# Designing a nanobody against a Stygiolobus DUF5751 protein

The target was a DUF5751 domain-containing protein from Stygiolobus.

Target sequence: MKALLVLVAMKDENLEKTFRKVFADVRSSGSKKAFINVISEQPFHKVVDYIREPMLDNIDIGYELFLWKRDDIAKVVEENSKKEFDGVLLYCDSENRVLIEKLFSQLPNNIRANLLKDNCRNPSV

Starting nanobody, numbered sequentially along the chain: QVQLVESGGGLVQVGGSLRLSCVVSGSVSSISIIGWYRQAPGKRREMVADILNEGIIIYAGSVKGRFTISRDNAKKTSYLQMNNVKPEDTGVYYCRLDDRDDYWGQGTQVTVSS

Modelled complex:
């Protein structure tokens, strides 16, 4: 069974579109399980407001979703290093690229070797 | 009139467990999201977990693997099971209902002692 690690760091206004892309990519990967981690400076209830509709539209996908503050990078690495992932998907805007690159670089080699998509390289805003 | 009443708070030792309940009373047409928030002394109120009507669950990362949210729509009740509690879990825990309007309970105190 494949499990995906998904890392998202986006400005609020782009979160809904990003999550629709995330779910499309999870479906096309053939995986039935995704561990989605959103890193944000915003209060978590505002994050939920932006992602609610994409989540409701994709209730058939097996996922667990976790919200983190930007100060939590070490904990994000720690918690996700305890699991095995067959793929990694990255989503960020230009403002959050350094954050996601730092987080990804601190993951174990066996996880980093499974990078399937890097949607951080060229956000068009 | 809609009321949310939290219960189950109290003193718990580090590593222990506690179960919080939130009962929604009054006339509501639907319950879209029911959630738990907490406020530590001197800190802003922060989301701990949300559960959407369709059963979708969102957690703050800080409680991953330790807390479990659930809901019983027939009883109009949400539960927050707190396991392996840490001193950082100390605070007032509030139930929130996100219907067409935003409703809050009065809060229940959780104190983690060593």
């Amino acid at each position: 069974m494949k499990a995906l690690l998904v890392l998202v760091a986006m400005k609020d206004e782009n979160l809904e579109k990003t999550f629709r892309k995330v779910f499309a990519d999870v479906r096309s990967s053939g995986s039935k399980k995704a561990f989605i981690n959103v890193i944000s400076e915003q209060p978590f209830h505002k994050v939920v407001d932006y992602i609610r509709e994409p989540m409701l539209d994709n209730i058939d996908i097996g996922y667990e979703l976790f919200l983190w503050k930007r100060d939590d990078i070490a904990k994000v690495v720690e918690e996700n290093s305890k699991k095995e992932f067959d793929g990694v998907l990255l989503y960020c805007d230009s403002e959050n690229r350094v954050l996601i690159e730092k987080l990804f670089s601190q993951l174990p080699n066996n996880i980093r070797a499974n990078l399937l998509k890097d949607n951080c390289r060229n956000p068009s805003v | 009139q809609v009321q949310l009443v939290e219960s189950g708070g109290g003193l718990v030792q580090v590593g222990g467990s506690l179960r919080l309940s939130c009962v929604v009373s009054g006339s509501v047409s639907s319950i879209s999201i029911i959630g738990w928030y907490r406020q530590a002394p001197g800190k802003r109120r922060e989301m701990v977990a949300d559960i959407l009507n369709e059963g979708i669950i969102i957690y703050a990362g800080s409680v991953k693997g330790r807390f479990t949210i659930s809901r019983d729509n027939a009883k109009k009740t949400s539960y927050l099971q707190m396991n392996n509690v840490k001193p950082e879990d100390t605070g007032v825990y509030y139930c929130r209902l996100d219907d067409r309007d935003d409703y809050w309970g009065q809060g229940t105190q959780v104190t983690v002692s060593s």

All structures and binding outcomes here were computed predictions, with no affinity measurements behind them.

## Mutant 1: I56F and Y59E

Both edits fell in the binder's CDR2. I56 had rested against target M55, I59 and Y63. Y59 had lain against target F66 and formed backbone hydrogen bonds with target L65 and L67.

This mutant came out far behind the starting design in the prediction, and no reliable complex emerged. A bulky ring at 56 may have crowded the interface, or a charge at 59 may have suited the aromatic F66 poorly.

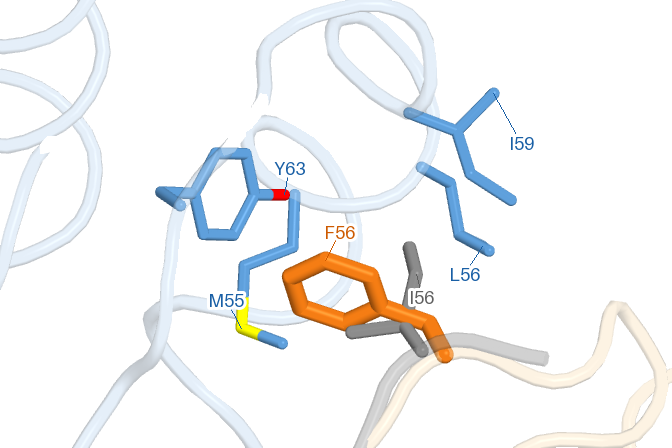
I56F near target M55, L56, I59 and Y63, with the old side chain gray, the new one orange and target residues blue. Throughout, dashed lines are the polar contacts of just the one model drawn; the discussion ignores those that don't recur across predictions.

## Mutant 2: I58F and Y59F

Binder I58 had sat among target V48, M55, L65 and L67, a hydrophobic patch where helix met strand. It became phenylalanine, while its neighbor Y59, beside target F66, lost its hydroxyl.

The prediction put the pair far behind the start. Again the binder could not be placed with confidence. One possible explanation was that the patch had no room for a rigid ring.

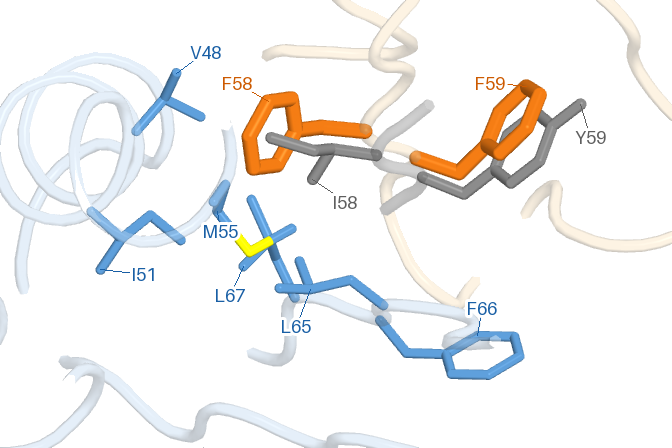
I58F and Y59F with target V48, M55, L65, F66 and L67.

## Mutant 3: E54F and I58W

Binder E54 had touched target L56 and I59. It became aromatic, as did I58 in its hydrophobic patch.

The mutant finished far behind in the prediction, without a dependable binding geometry. A second failure with a ring at 58 strengthened the suspicion of crowding, although E54F could also have contributed.

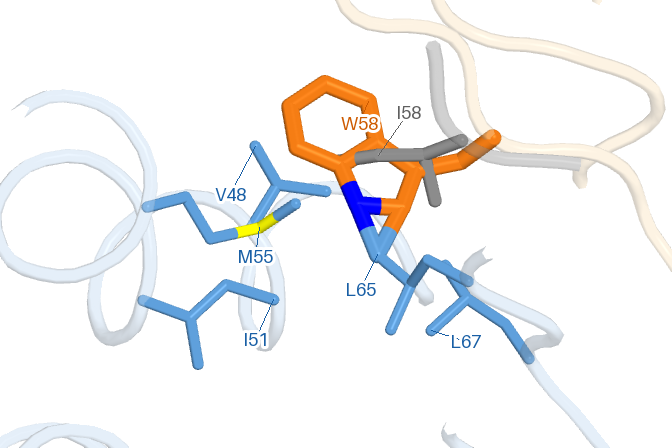
I58W among target V48, I51, M55, L65 and L67.

## Mutant 4: I31N and I57T

Two binder isoleucines became polar. I31, in CDR1, had made no lasting target contact, and I57, in CDR2, had only grazed target L65.

This mutant came out ahead in the prediction and became the running best. Neither position changed its contacts, although binder K64 gained a hydrogen bond to target N80. Removing poorly buried hydrophobic groups may have helped, but the contacts offered no direct explanation.

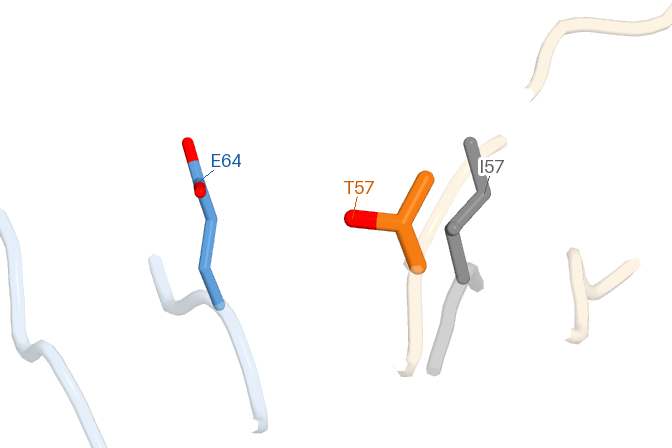
I57T beside target E64.

## Mutant 5: T57L and D98V

Binder T57 had brushed target L65. D98, in CDR3, had formed a salt bridge with target R52 while lying near the like-charged target D49.

In the prediction, the mutant fell far behind the running best. Binder L57 made a backbone hydrogen bond with target L65, but V98 had no persistent contact. Losing the salt bridge probably cost more than relieving the repulsion gained, though leucine at 57 may have shared the blame.

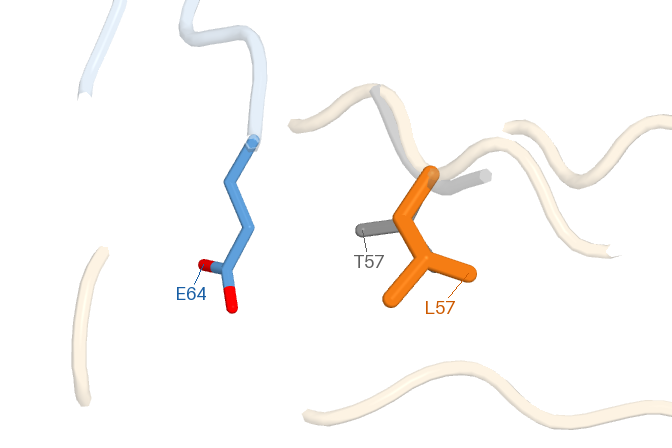
T57L beside target E64.

## Mutant 6: E54G

This single edit removed the side chain of binder E54, which had leaned on I59 in a target loop.

The mutant moved ahead in the prediction and became the running best. G54 hardly reached target I59, and binder E46 lost its salt bridge with target K69, so added contacts did not explain the gain. Glycine may have eased the CDR2 turn, or helped by removing a charge from beside a hydrophobic residue.

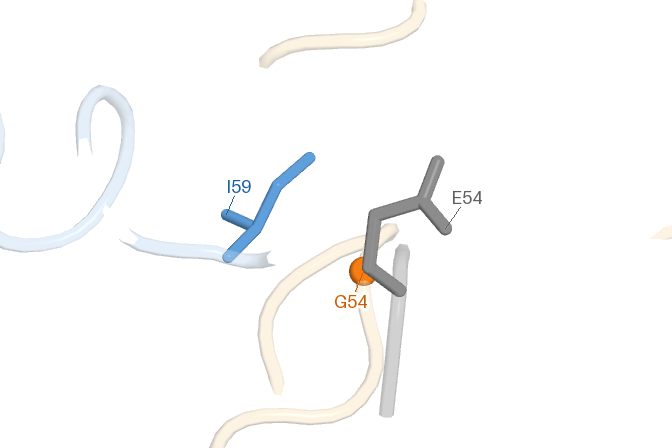
E54G next to target I59.

## Mutant 7: L52F and D101G

Binder L52, in CDR2, had nestled against the helical target residues M55 and L56. D101, in CDR3, had no regular partner on the target.

The prediction left this mutant far behind the running best. F52 kept leucine's partners and G101 stayed out of contact, while a backbone hydrogen bond between binder N31 and target R52 disappeared. The ring may have displaced CDR1, or glycine may have loosened CDR3.

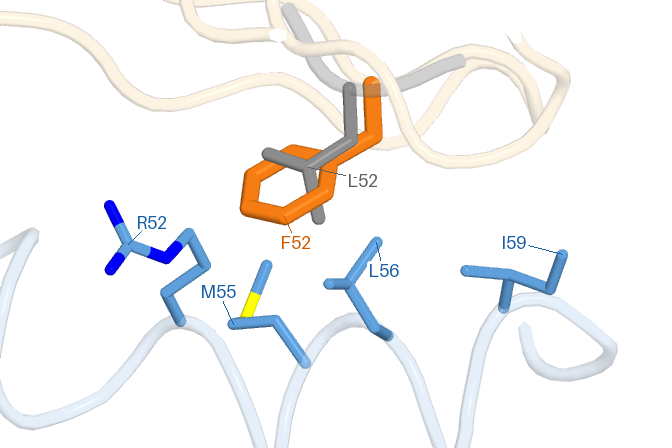
L52F with target R52, M55, L56 and I59.

## Mutant 8: L52F and G54E

Binder L52, against target M55 and L56, again became phenylalanine. G54, which had skimmed target I59, reverted to glutamate.

This combination came out behind in the prediction. F52 additionally reached target R52, E54 grazed target L56, and the salt bridge from binder E46 to target K69 returned. However, binder T57 lost its backbone hydrogen bond with target L65. Undoing the favorable glycine edit could have accounted for the setback, leaving the ring's role uncertain.

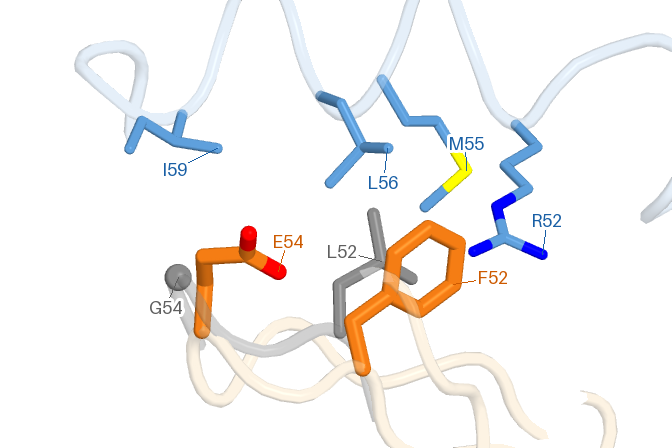
L52F and G54E with target R52, M55, L56 and I59.

## Mutant 9: I33F and G55R

Binder I33, in CDR1, had touched only target R52. G55, in CDR2, had made no sustained contact.

The prediction placed this mutant ahead, and both edits entered the running best. F33 spread across target V48, R52 and M55, while R55 hydrogen-bonded to the backbone of target I59. Binder L52 and N53 also gained contact with that isoleucine, although binder I56 lost it and a few other contacts lapsed. The ring plausibly covered more of the helix while arginine secured the adjoining loop, but their contributions could not be separated.

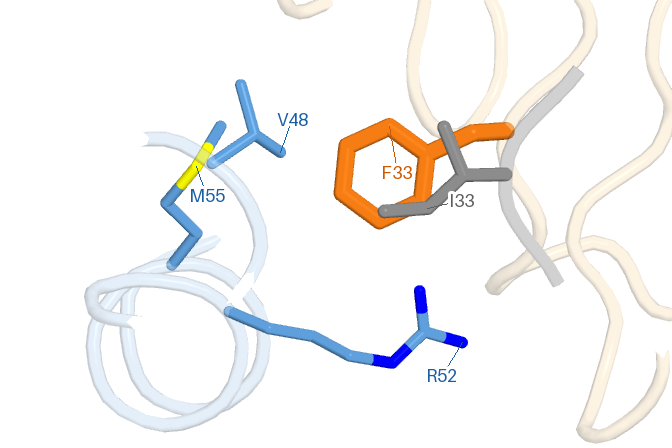
I33F against target V48, R52 and M55.

## Mutant 10: F33Y and T57Y

Binder F33 had covered target V48, R52 and M55. T57 had by now formed a hydrogen bond to target E64, besides its backbone bond with target L65.

With both tyrosines, the mutant dropped far behind in the prediction. Y33 retained only a faint contact with target R52, and Y57 kept the backbone bond but lost E64. The added hydroxyl at 33 probably fitted badly against a largely nonpolar surface, and the lost polar contact at 57 may have compounded this.

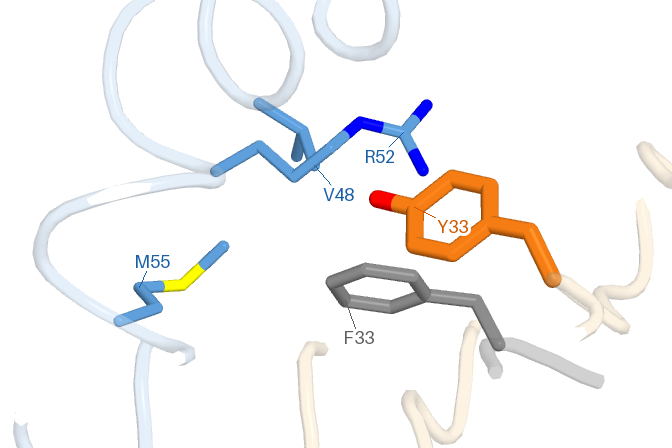
F33Y near target V48, R52 and M55.

## Mutant 11: N53S and I58L

Binder N53 had rested on target I59, and I58 had still occupied the patch of target V48, M55, L65 and L67.

These conservative edits came out behind the running best in the prediction. The shorter S53 scarcely met target I59, and L58 lost target L67. Binder M47 picked up L67 but gave up target V48. Since leucine and isoleucine have the same volume, branching may have mattered at 58, alongside the reduced reach at 53.

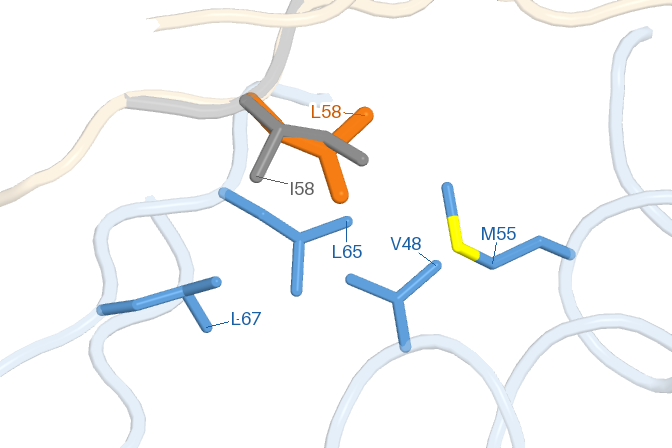
I58L among target V48, M55, L65 and L67.

## Mutant 12: V28I and F33I

In the binder's CDR1, V28 had made no stable target contact. F33, spanning target V48, R52 and M55, returned to isoleucine.

The mutant ended up behind in the prediction. I28 remained out of contact, and I33 touched only target R52. Binder N31 gained contacts with target R52 and L56, evidently without making up the difference. The result supported a role for phenylalanine's broad face, although the edit was not isolated.

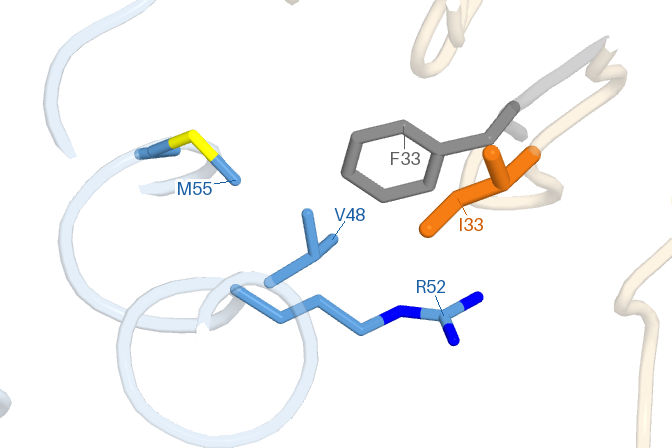
F33I near target V48, R52 and M55.

## Mutant 13: I34L and T57K

Binder I34, in CDR1, had not engaged the target consistently. T57 had hydrogen-bonded to target E64 and, through its backbone, to target L65.

This pair came out ahead in the prediction and was carried forward as the running best. K57 lay against target E64 and preserved the backbone bond, while binder R55 gained a hydrogen bond to the backbone of target D60. Lysine's positive charge may have complemented E64, though no salt bridge appeared. L34 stayed out of contact but could have helped indirectly.

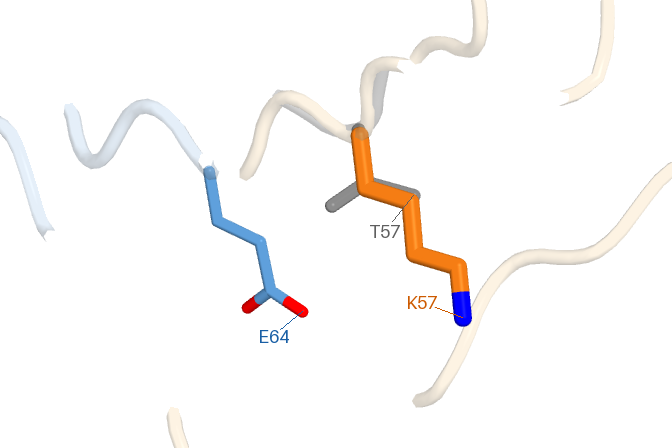
T57K beside target E64.

## Mutant 14: I56F and D98L

Binder I56 had been touching only target Y63, and D98 had maintained its salt bridge with target R52.

The prediction set this mutant far behind the running best. F56 reached target M55, I59 and Y63, but L98 merely brushed target D49 and R52. Binder M47 lost target H45 and V48, and binder L52 lost target I59. As in mutant 5, removing the salt bridge was a likely cost, and the ring may also have shifted the binder.

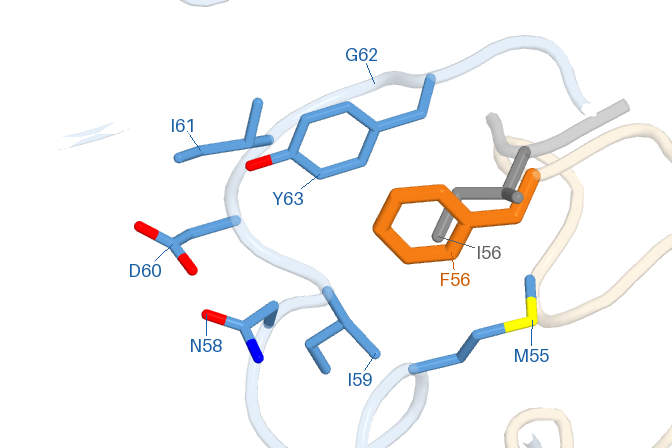
I56F with target M55 and the stretch from N58 to Y63.

## Mutant 15: I56L and I58V

Binder I56 had contacted target Y63, while I58 had bridged target V48 and M55 on the helix and L65 and L67 on the strand.

This mutant landed behind in the prediction. The new leucine added target M55 and I59, but V58 kept only the strand contacts. Binder L52 lost target I59, and binder R55 lost its bond to target D60. Valine was probably too short to bridge the patch, and extra contacts at 56 again brought no net benefit.

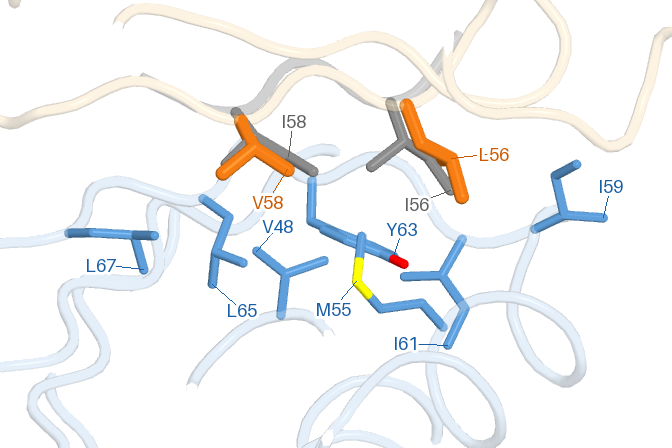
I56L and I58V with target V48, M55, I59, Y63, L65 and L67.

## Mutant 16: Y59F

Binder Y59 had lain against target F66, with backbone hydrogen bonds to target L65 and L67.

The mutant came out about level in the prediction, and the running best stayed unchanged. F59 preserved these contacts, though binder R55 lost its bond to target D60. The hydroxyl therefore seemed dispensable, pointing to I58F as the likelier problem in mutant 2.

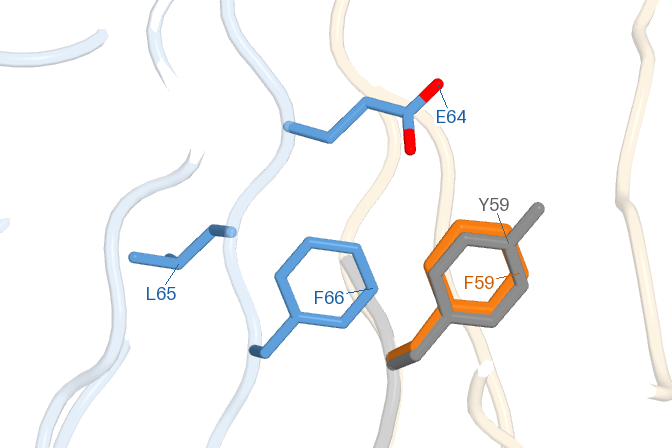
Y59F with target E64, L65 and F66.

## What the predictions favored

Mutant 13 was the best overall, finishing far ahead of the start in the prediction with a confidently modelled interface. It carried I31N, I33F, I34L, E54G, G55R and I57K.

Final sequence: QVQLVESGGGLVQVGGSLRLSCVVSGSVSSNSFLGWYRQAPGKRREMVADILNGRIKIYAGSVKGRFTISRDNAKKTSYLQMNNVKPEDTGVYYCRLDDRDDYWGQGTQVTVSS

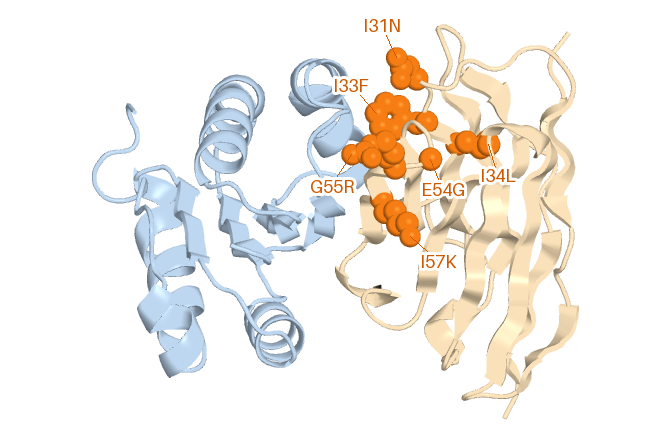
The final complex, with the target pale blue, the binder pale orange and side chains that differ from the start as orange spheres.

The predictions favored a binder whose backbone, at positions 57, 59 and 61, paired with the target strand at L65 and L67. Along that stretch, the preferred side chains were lysine at 57 beside target E64, isoleucine at 58 bridging strand and helix, and an aromatic ring at 59 against target F66. Framework Y37, M47 and A60 covered target F44, H45 and V48, while binder K64 reached target F66, W68, E79 and N80.

Against the target helix, the favored designs had phenylalanine at 33, leucine at 52 and aspartate at 98 to pair with target R52. Around the target's I59 loop, they had asparagine at 53, glycine at 54, arginine at 55 to bond with its backbone, and isoleucine at 56.

The predictions argued against replacing binder I58, placing rings at 52 or 56, using tyrosine at 33 or 57, and making 98 hydrophobic. Because those edits all came in pairs, each warning remained an inference, and only E54G showed a predicted gain on its own.